Scientist: The target is a DUF3291 domain-containing protein from Pseudomonadota.

Target sequence: MSRNHHLAQVNIARAKAPLDSPIMQGFVDQLDHINRLAEASHGFVWRLQTEEGDATALKVFDDELIIVNVSVWDSFESLKNYVYTGNHLSVLKDKKHWFEQASAPTLALWWIAAGHLPTIEEAKRALATLTTQGSCAEAFTFAKPFPAPEERSAAHGELA

Starting binder: SDDDDDLEEAIFLLKWLAQYFGLTPSEIREVFEAVKKSGRTGEELIIYLFEVVFRVIERSRNQ

A model of the two together, with the target as the first chain:
């Protein structure tokens, strides 16, 4: 069934060293594999990338060590299933080796119209909103999600 | 010791996952206590950490 909205996702991590350094080689070597896993997942729609096939060449934040990943999925369940895979979990468990500890939200979710591709500015805004306001209709987390706008409208517009 | 190092690694990862998934302080505390009480080490401890985290997330979503 076609949905009116798709789910956008942004996540960030601050690398301990520049991506072209030997310390980061293990992370860089995994990028093609992880991106292929996402692209093969049920419900995958789109991801931010350059001609090299990843987003590492994009400078999204003033801090050059911040790595950004943006993707679009047709539903919350599709993204959840991908995130919960053993291969994706193995990348998450190795974060200590390549990335600094996080002290603020590193992943934000928000609904977009189906067919819309999120911009870098939308992604930055989602992270900022989540950080300052917590989960809300404009930006939320896996643990505290919000329903798609058409689901909220249907629930709100029930019999008066 | 190796057990202390394993627990430190699990705590680092738990703090990371809390910011990644949006766990509350009480949920973080719950996961930490479960991991600490499990007596697990090495890879088994990390696998258990994810299991507990996902259980807490699913409970949180259903509230």
């Amino acid at each position: 069934m076609s949905r009116n909205h798709h789910l956008a996702q942004v996540n960030i991590a601050r690398a301990k060293a520049p991506l072209d350094s030997p310390i980061m080689q293990g992370f860089v070597d995994q990028l093609d594999h992880i991106n292929r896993l996402a692209e093969a997942s049920h419900g995958f729609v789109w991801r931010l990338q350059t001609e090299e096939g990843d987003a590492t060449a994009l400078k999204v934040f003033d801090d050059e060590l911040i790595i950004v990943n943006v993707s679009v999925w047709d539903s919350f369940e599709s993204l959840k299933n991908y995130v919960y895979t053993g291969n994706h979990l193995s990348v998450l468990k190795d974060k200590k080796h390549w990335f600094e500890q996080a002290s603020a939200p590193t992943l934000a979710l928000w609904w977009i119209a189906a067919g819309h591709l999120p911009t870098i500015e939308e992604a930055k805004r989602a992270l900022a909103t989540l950080t300052t306001q917590g989960s809300c209709a404009e930006a939320f987390t896996f643990a505290k999600p919000f329903p798609a706008p058409e689901e909220r409208s249907a629930a709100h517009g029930e019999l008066a | 010791s190796d057990d202390d190092d394993d627990l430190e690694e699990a705590i680092f990862l738990l703090k990371w996952l809390a910011q990644y998934f949006g766990l509350t302080p009480s949920e973080i505390r719950e996961v930490f206590e479960a991991v600490k009480k499990s007596g697990r080490t090495g890879e088994e401890l990390i696998i258990y950490l994810f299991e507990v985290v996902f259980r807490v997330i699913e409970r949180s979503r259903n509230q």

The structures here are computed, so every effect on binding is a prediction rather than a measurement.

What do the binder mutations F12E and Q19N do? F12 touches target K96 and Q101, while Q19 follows the target loop from A102 to T106.

Colleague: The modelled interaction is about the same, so the starting design remains the parent. E12 keeps target K96 but loses Q101, and N19 hydrogen-bonds to the loop, which may compensate.

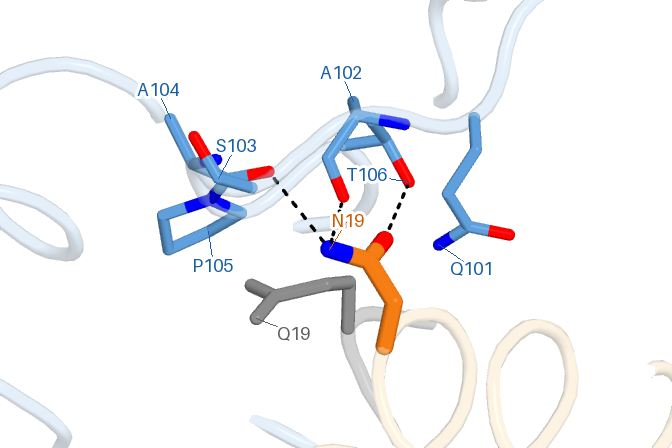
Q19N beside target Q101 to T106, with the old side chain gray, the new one orange and target residues blue. In every panel, a dashed line is a polar contact in that particular model; the text follows the consensus of the predictions, so the two can differ.

Scientist: What about E9R, L13E, Y20E and F21W? On the target, E9 touches K96, L13 meets K93, Y20 contacts N11, L92 and L107, and F21 rests against V83 and F142.

Colleague: The modelled interaction weakens. W21 keeps its neighbours and salt bridges form to target D94 and K95, but E20 retains only L107. A charge in that nonpolar patch may be costly.

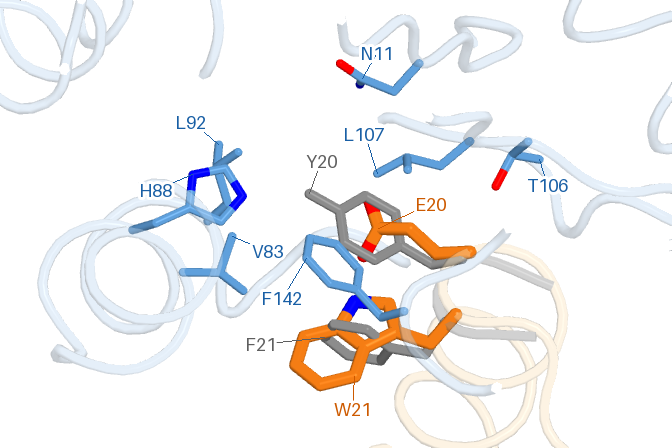
F21W and Y20E near target V83, L92, L107 and F142.

Scientist: And F21M with F50Y? F21 contacts target V83 and F142; F50 lies against target L89, L92 and K93.

Colleague: Predicted binding is weaker. M21 loses target V83, and Y50 keeps only L89, suggesting a poorer fit to this largely hydrophobic surface.

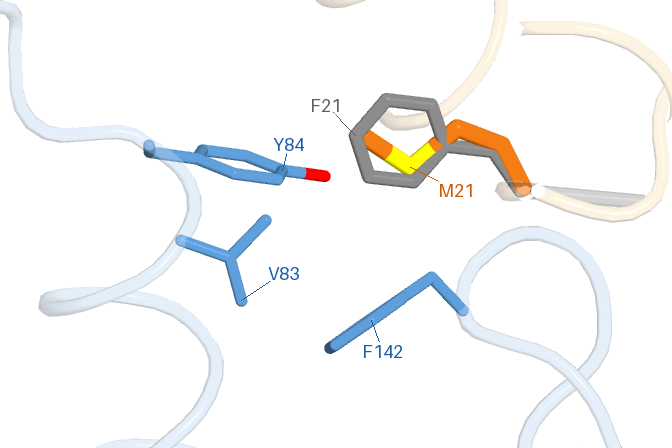
F21M beside target V83, Y84 and F142.

Scientist: How about W16D and F54L? W16 spans target A13, K95, F99, Q101 and A102, and F54 touches target Y84 and L89.

Colleague: The modelled interaction gets stronger, and this variant becomes the parent. D16 touches target Q101 and hydrogen-bonds to the A102 backbone, while L54 keeps Y84. A small polar group may suit that loop, though neither mutation is tested alone.

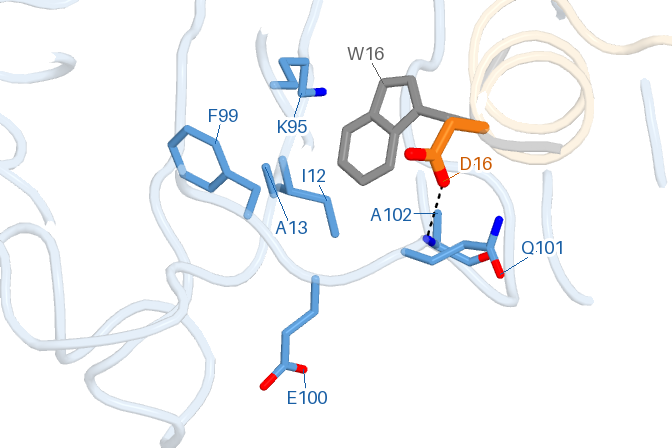
W16D among target A13, K95, F99, Q101 and A102.

Scientist: What of F12S and E58F? F12 touches target K96 and Q101; E58 forms a salt bridge with target K80 and a hydrogen bond with Y84.

Colleague: They weaken the modelled interaction. S12 loses target K96, and F58 lies against K80, Y84 and F142. Its ring probably cannot make up for the lost polar bonds.

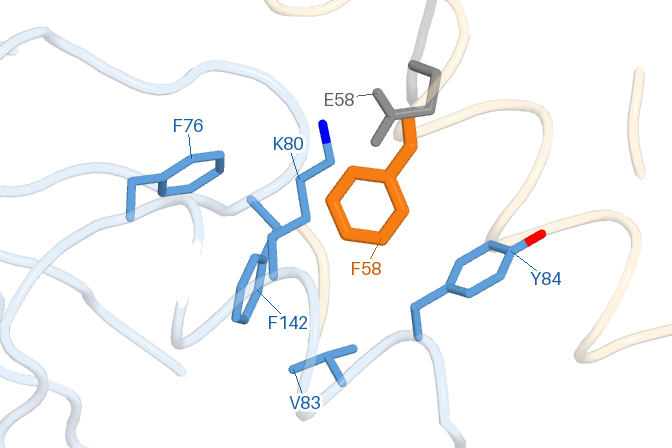
E58F near target K80, Y84 and F142.

Scientist: And L23I with E43S? The old residues only graze target A143 and K93, respectively.

Colleague: Predicted binding hardly moves, so the parent stays. I23 still grazes target A143 and S43 has no lasting contact, suggesting both positions are peripheral.

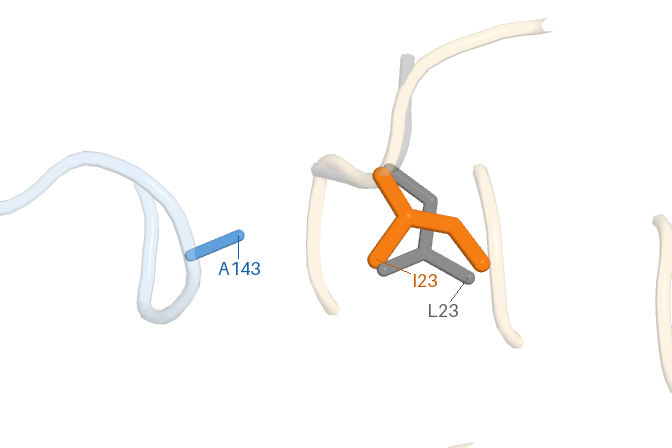
L23I beside target A143.

Scientist: What about F12E, E30R, I57V and R61A? E30 has no stable partner. On the target, F12 touches K96 and Q101, I57 meets F142 and A143, and R61 contacts F76 and P145, pairing with E77 close to K80.

Colleague: This variant strengthens the modelled interaction and becomes the parent. E12 keeps a backbone hydrogen bond with target Q101, V57 keeps its neighbours, and R30 stays free. A61 retains target A143 and P145. Relieving repulsion from K80 may outweigh the lost salt bridge, but no mutation can be credited alone.

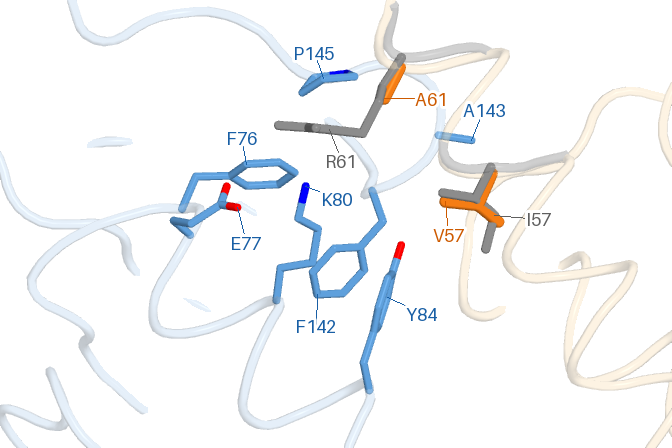
R61A and I57V near target E77, K80, F142, A143 and P145.

Scientist: How do L13I, Y20F, F21A and F50V fare? On the target, L13 touches K93, Y20 meets L92 and L107, F21 contacts V83, L92 and F142, and F50 covers L89, L92 and K93.

Colleague: The modelled interaction is far weaker. I13 and F20 keep their partners, but A21 retains only backbone hydrogen bonds, and V50 shifts to target Y84 and L89. Removing those rings probably leaves hydrophobic space unfilled.

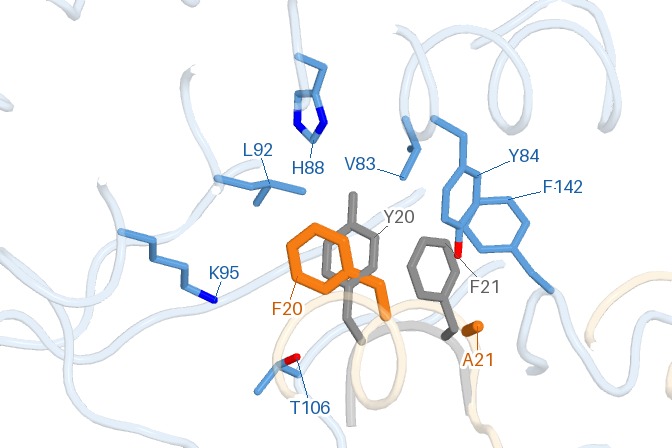
Y20F and F21A near target V83, L92 and F142.

Scientist: And F50E with S60F? F50 covers target L89, L92 and K93, while S60 hydrogen-bonds to target K144 and the A143 backbone.

Colleague: Predicted binding falls sharply. Both replacements merely brush the target. Glutamate likely suits the leucines poorly, and phenylalanine lacks serine's hydrogen-bonding hydroxyl.

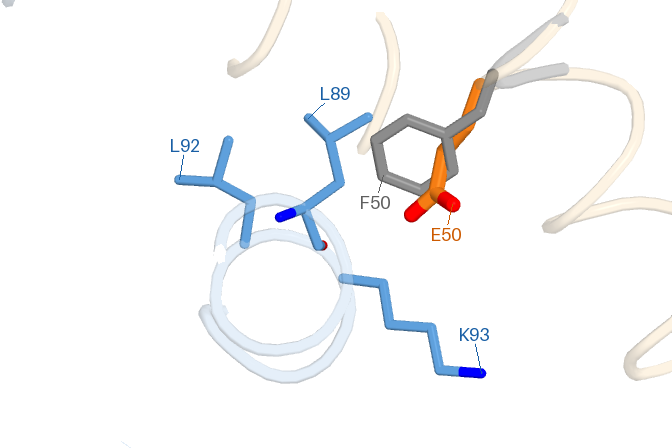
F50E beside target L89, L92 and K93.

Scientist: What happens with L13F, F50R, L54A and S60K? The old residues contact target Y84, L89, L92 and K93, with S60 bonding to A143 and K144.

Colleague: The modelled interaction becomes much weaker. No reliable binding arrangement emerges, so contacts cannot explain the result.

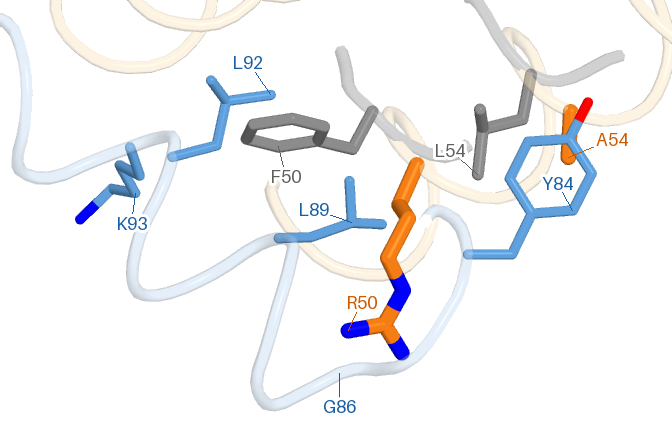
F50R and L54A with target Y84, L89, L92 and K93.

Scientist: What about Q19N and E58D? Q19 follows the target's A102 to T106 loop, and E58 bonds to target K80 and Y84.

Colleague: Predicted binding is essentially unchanged, and neither is kept. N19 still hydrogen-bonds to the loop and D58 keeps both partners, so shorter side chains apparently suffice.

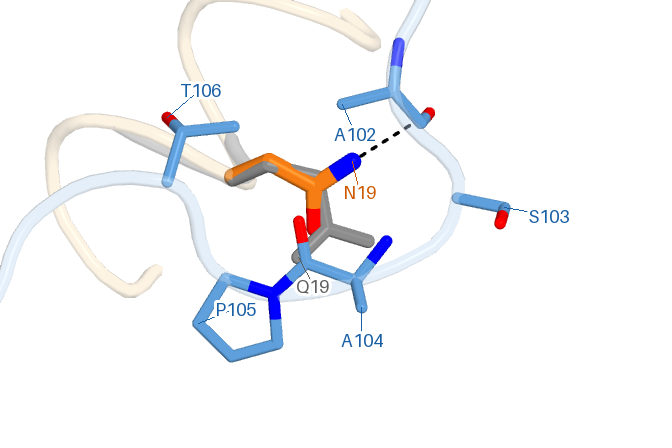
Q19N along target A102 to T106.

Scientist: Suppose E58D comes with E51K? E58 engages target K80 and Y84, while E51 has no persistent contact.

Colleague: The modelled interaction stays level with the parent's. D58 preserves the polar bonds, and K51 finds no partner, which may explain why reversing that charge matters little.

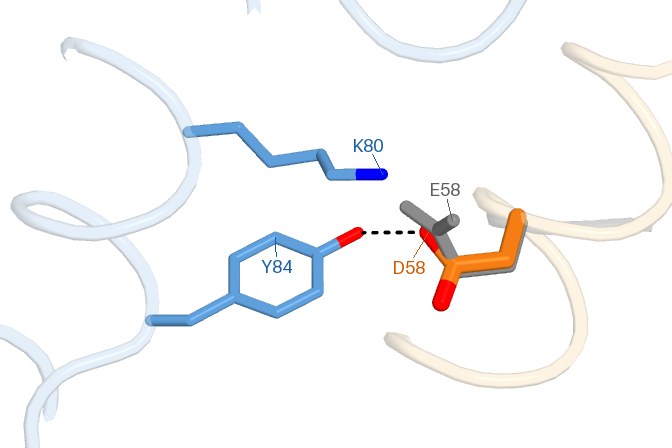
E58D beside target K80 and Y84.

Scientist: And F21W with F50L? Both phenylalanines touch target L92; F21 also meets target V83 and F142, and F50 target L89 and K93.

Colleague: Here the modelled interaction weakens. W21 adds target Y84, but L50 holds only K93. Lost contact with the target leucines is a plausible cause, though tryptophan may contribute.

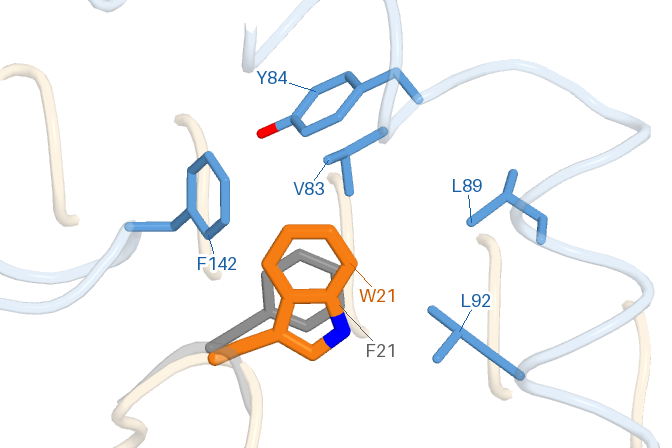
F21W among target V83, Y84, L92 and F142.

Scientist: How about L7M and E58D? L7 has no regular target contact, while E58 pairs with target K80 and Y84.

Colleague: There is little change in predicted binding, and the parent stands. M7 remains outside the interface, and D58 again appears to substitute adequately.

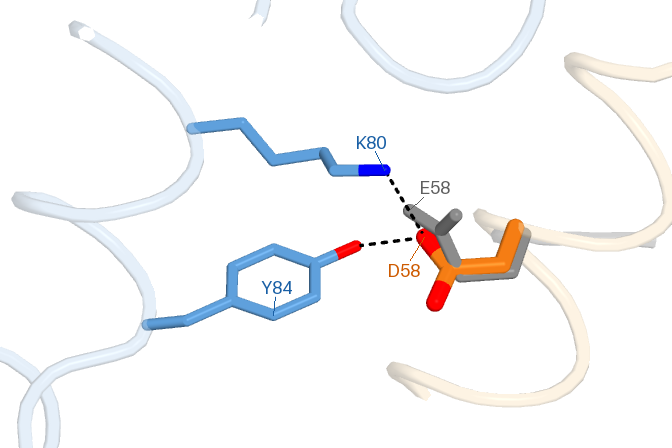
E58D with target K80 and Y84.

Scientist: What of E12D, L13Y, L17Y and Q19M? The old residues meet target Q101, K93, L92 and the A102 to T106 loop, respectively.

Colleague: The modelled interaction is comparable, so none carries forward. D12 and M19 keep their partners. Y13 gains target K96 and a hydrogen bond to the K93 backbone, perhaps offsetting Y17's looser contact and binder E9's lost salt bridge.

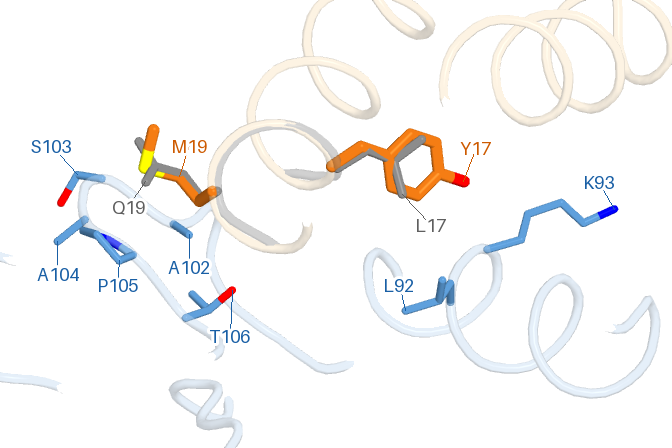
Q19M and L17Y near target L92, K93 and A102 to T106.

Scientist: And K15R, Q19N, F32Y and A34L? K15 touches target Q101, Q19 follows the adjoining loop, and the others lack stable target contacts.

Colleague: Predicted binding holds steady, leaving the parent in place. R15 only skims target Q101, while Y32 and L34 stay uninvolved. N19 preserves the loop contacts, probably limiting any effect.

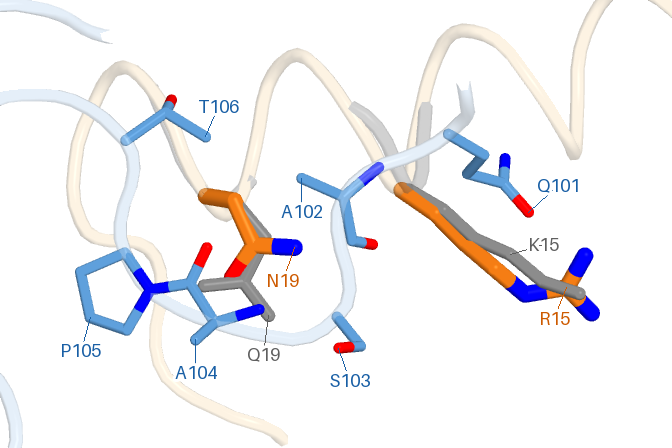
Q19N and K15R beside target Q101 to T106.

Scientist: What about Y20H, E27Q, L54I and E58D? On the target, Y20 touches L92 and L107, E27 pairs with K144, L54 meets Y84, and E58 bonds to K80 and Y84.

Colleague: This gives a weaker modelled interaction. H20, I54 and D58 keep their partners, but target K144 loses its salt bridge and its hydrogen bond to binder S60. That loss, or histidine's smaller, more polar ring, may be responsible.

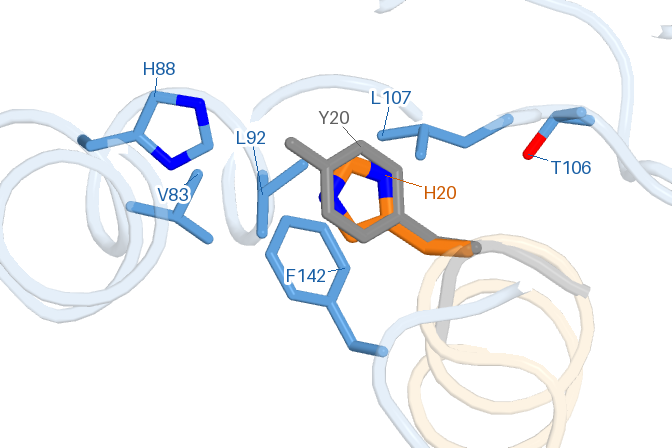
Y20H near target H88, L92 and L107.

Scientist: And just K15R with Q19N, where the old residues touch target Q101 and the adjoining loop?

Colleague: The modelled interaction is much the same, and the parent stays. R15 loosens its contact while N19 maintains the loop hydrogen bonds, suggesting both are tolerated.

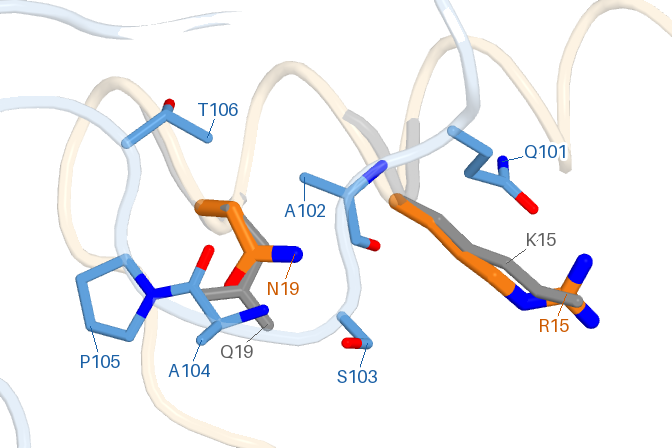
Q19N and K15R along target Q101 to T106.

Scientist: Which design comes out best overall?

Colleague: The predictions favor the one carrying F12E, W16D, E30R, F54L, I57V and R61A, whose interface is modelled with confidence.

Its sequence: SDDDDDLEEAIELLKDLAQYFGLTPSEIRRVFEAVKKSGRTGEELIIYLFEVVLRVVERSANQ

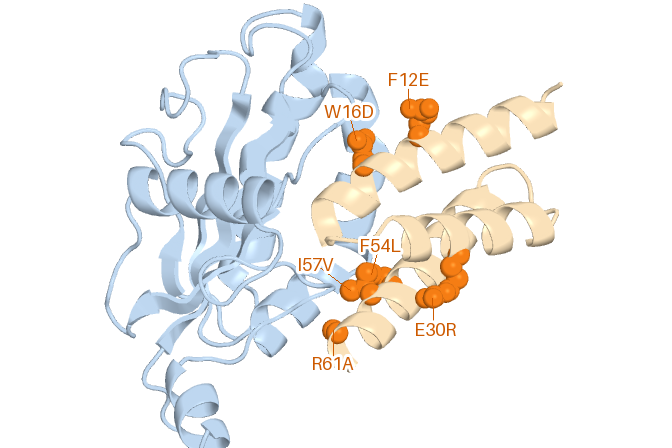
The final complex, with the target pale blue, the binder pale orange and side chains that differ from the start as orange spheres.

Scientist: What does this target want from a binder?

Colleague: The predictions favor a hydrophobic centre: binder F21 against target V83, L92 and F142, binder F50 against target L89, L92 and K93, and binder Y20 against target L92 and L107. Every variant replacing any of these has weaker predicted binding, though each carries several mutations.

Around that centre, they favor an acid of either length at binder position 58 for target K80 and Y84, and binder S60 and E27 for target K144. Binder position 19 accepts glutamine, asparagine or methionine along the target loop. The smaller binder residues E12, D16, L54, V57 and A61 are favored in combination.

They argue against charges at binder positions 20 and 50, small side chains at 21 and 50, and phenylalanine in place of the polar groups at 58 and 60.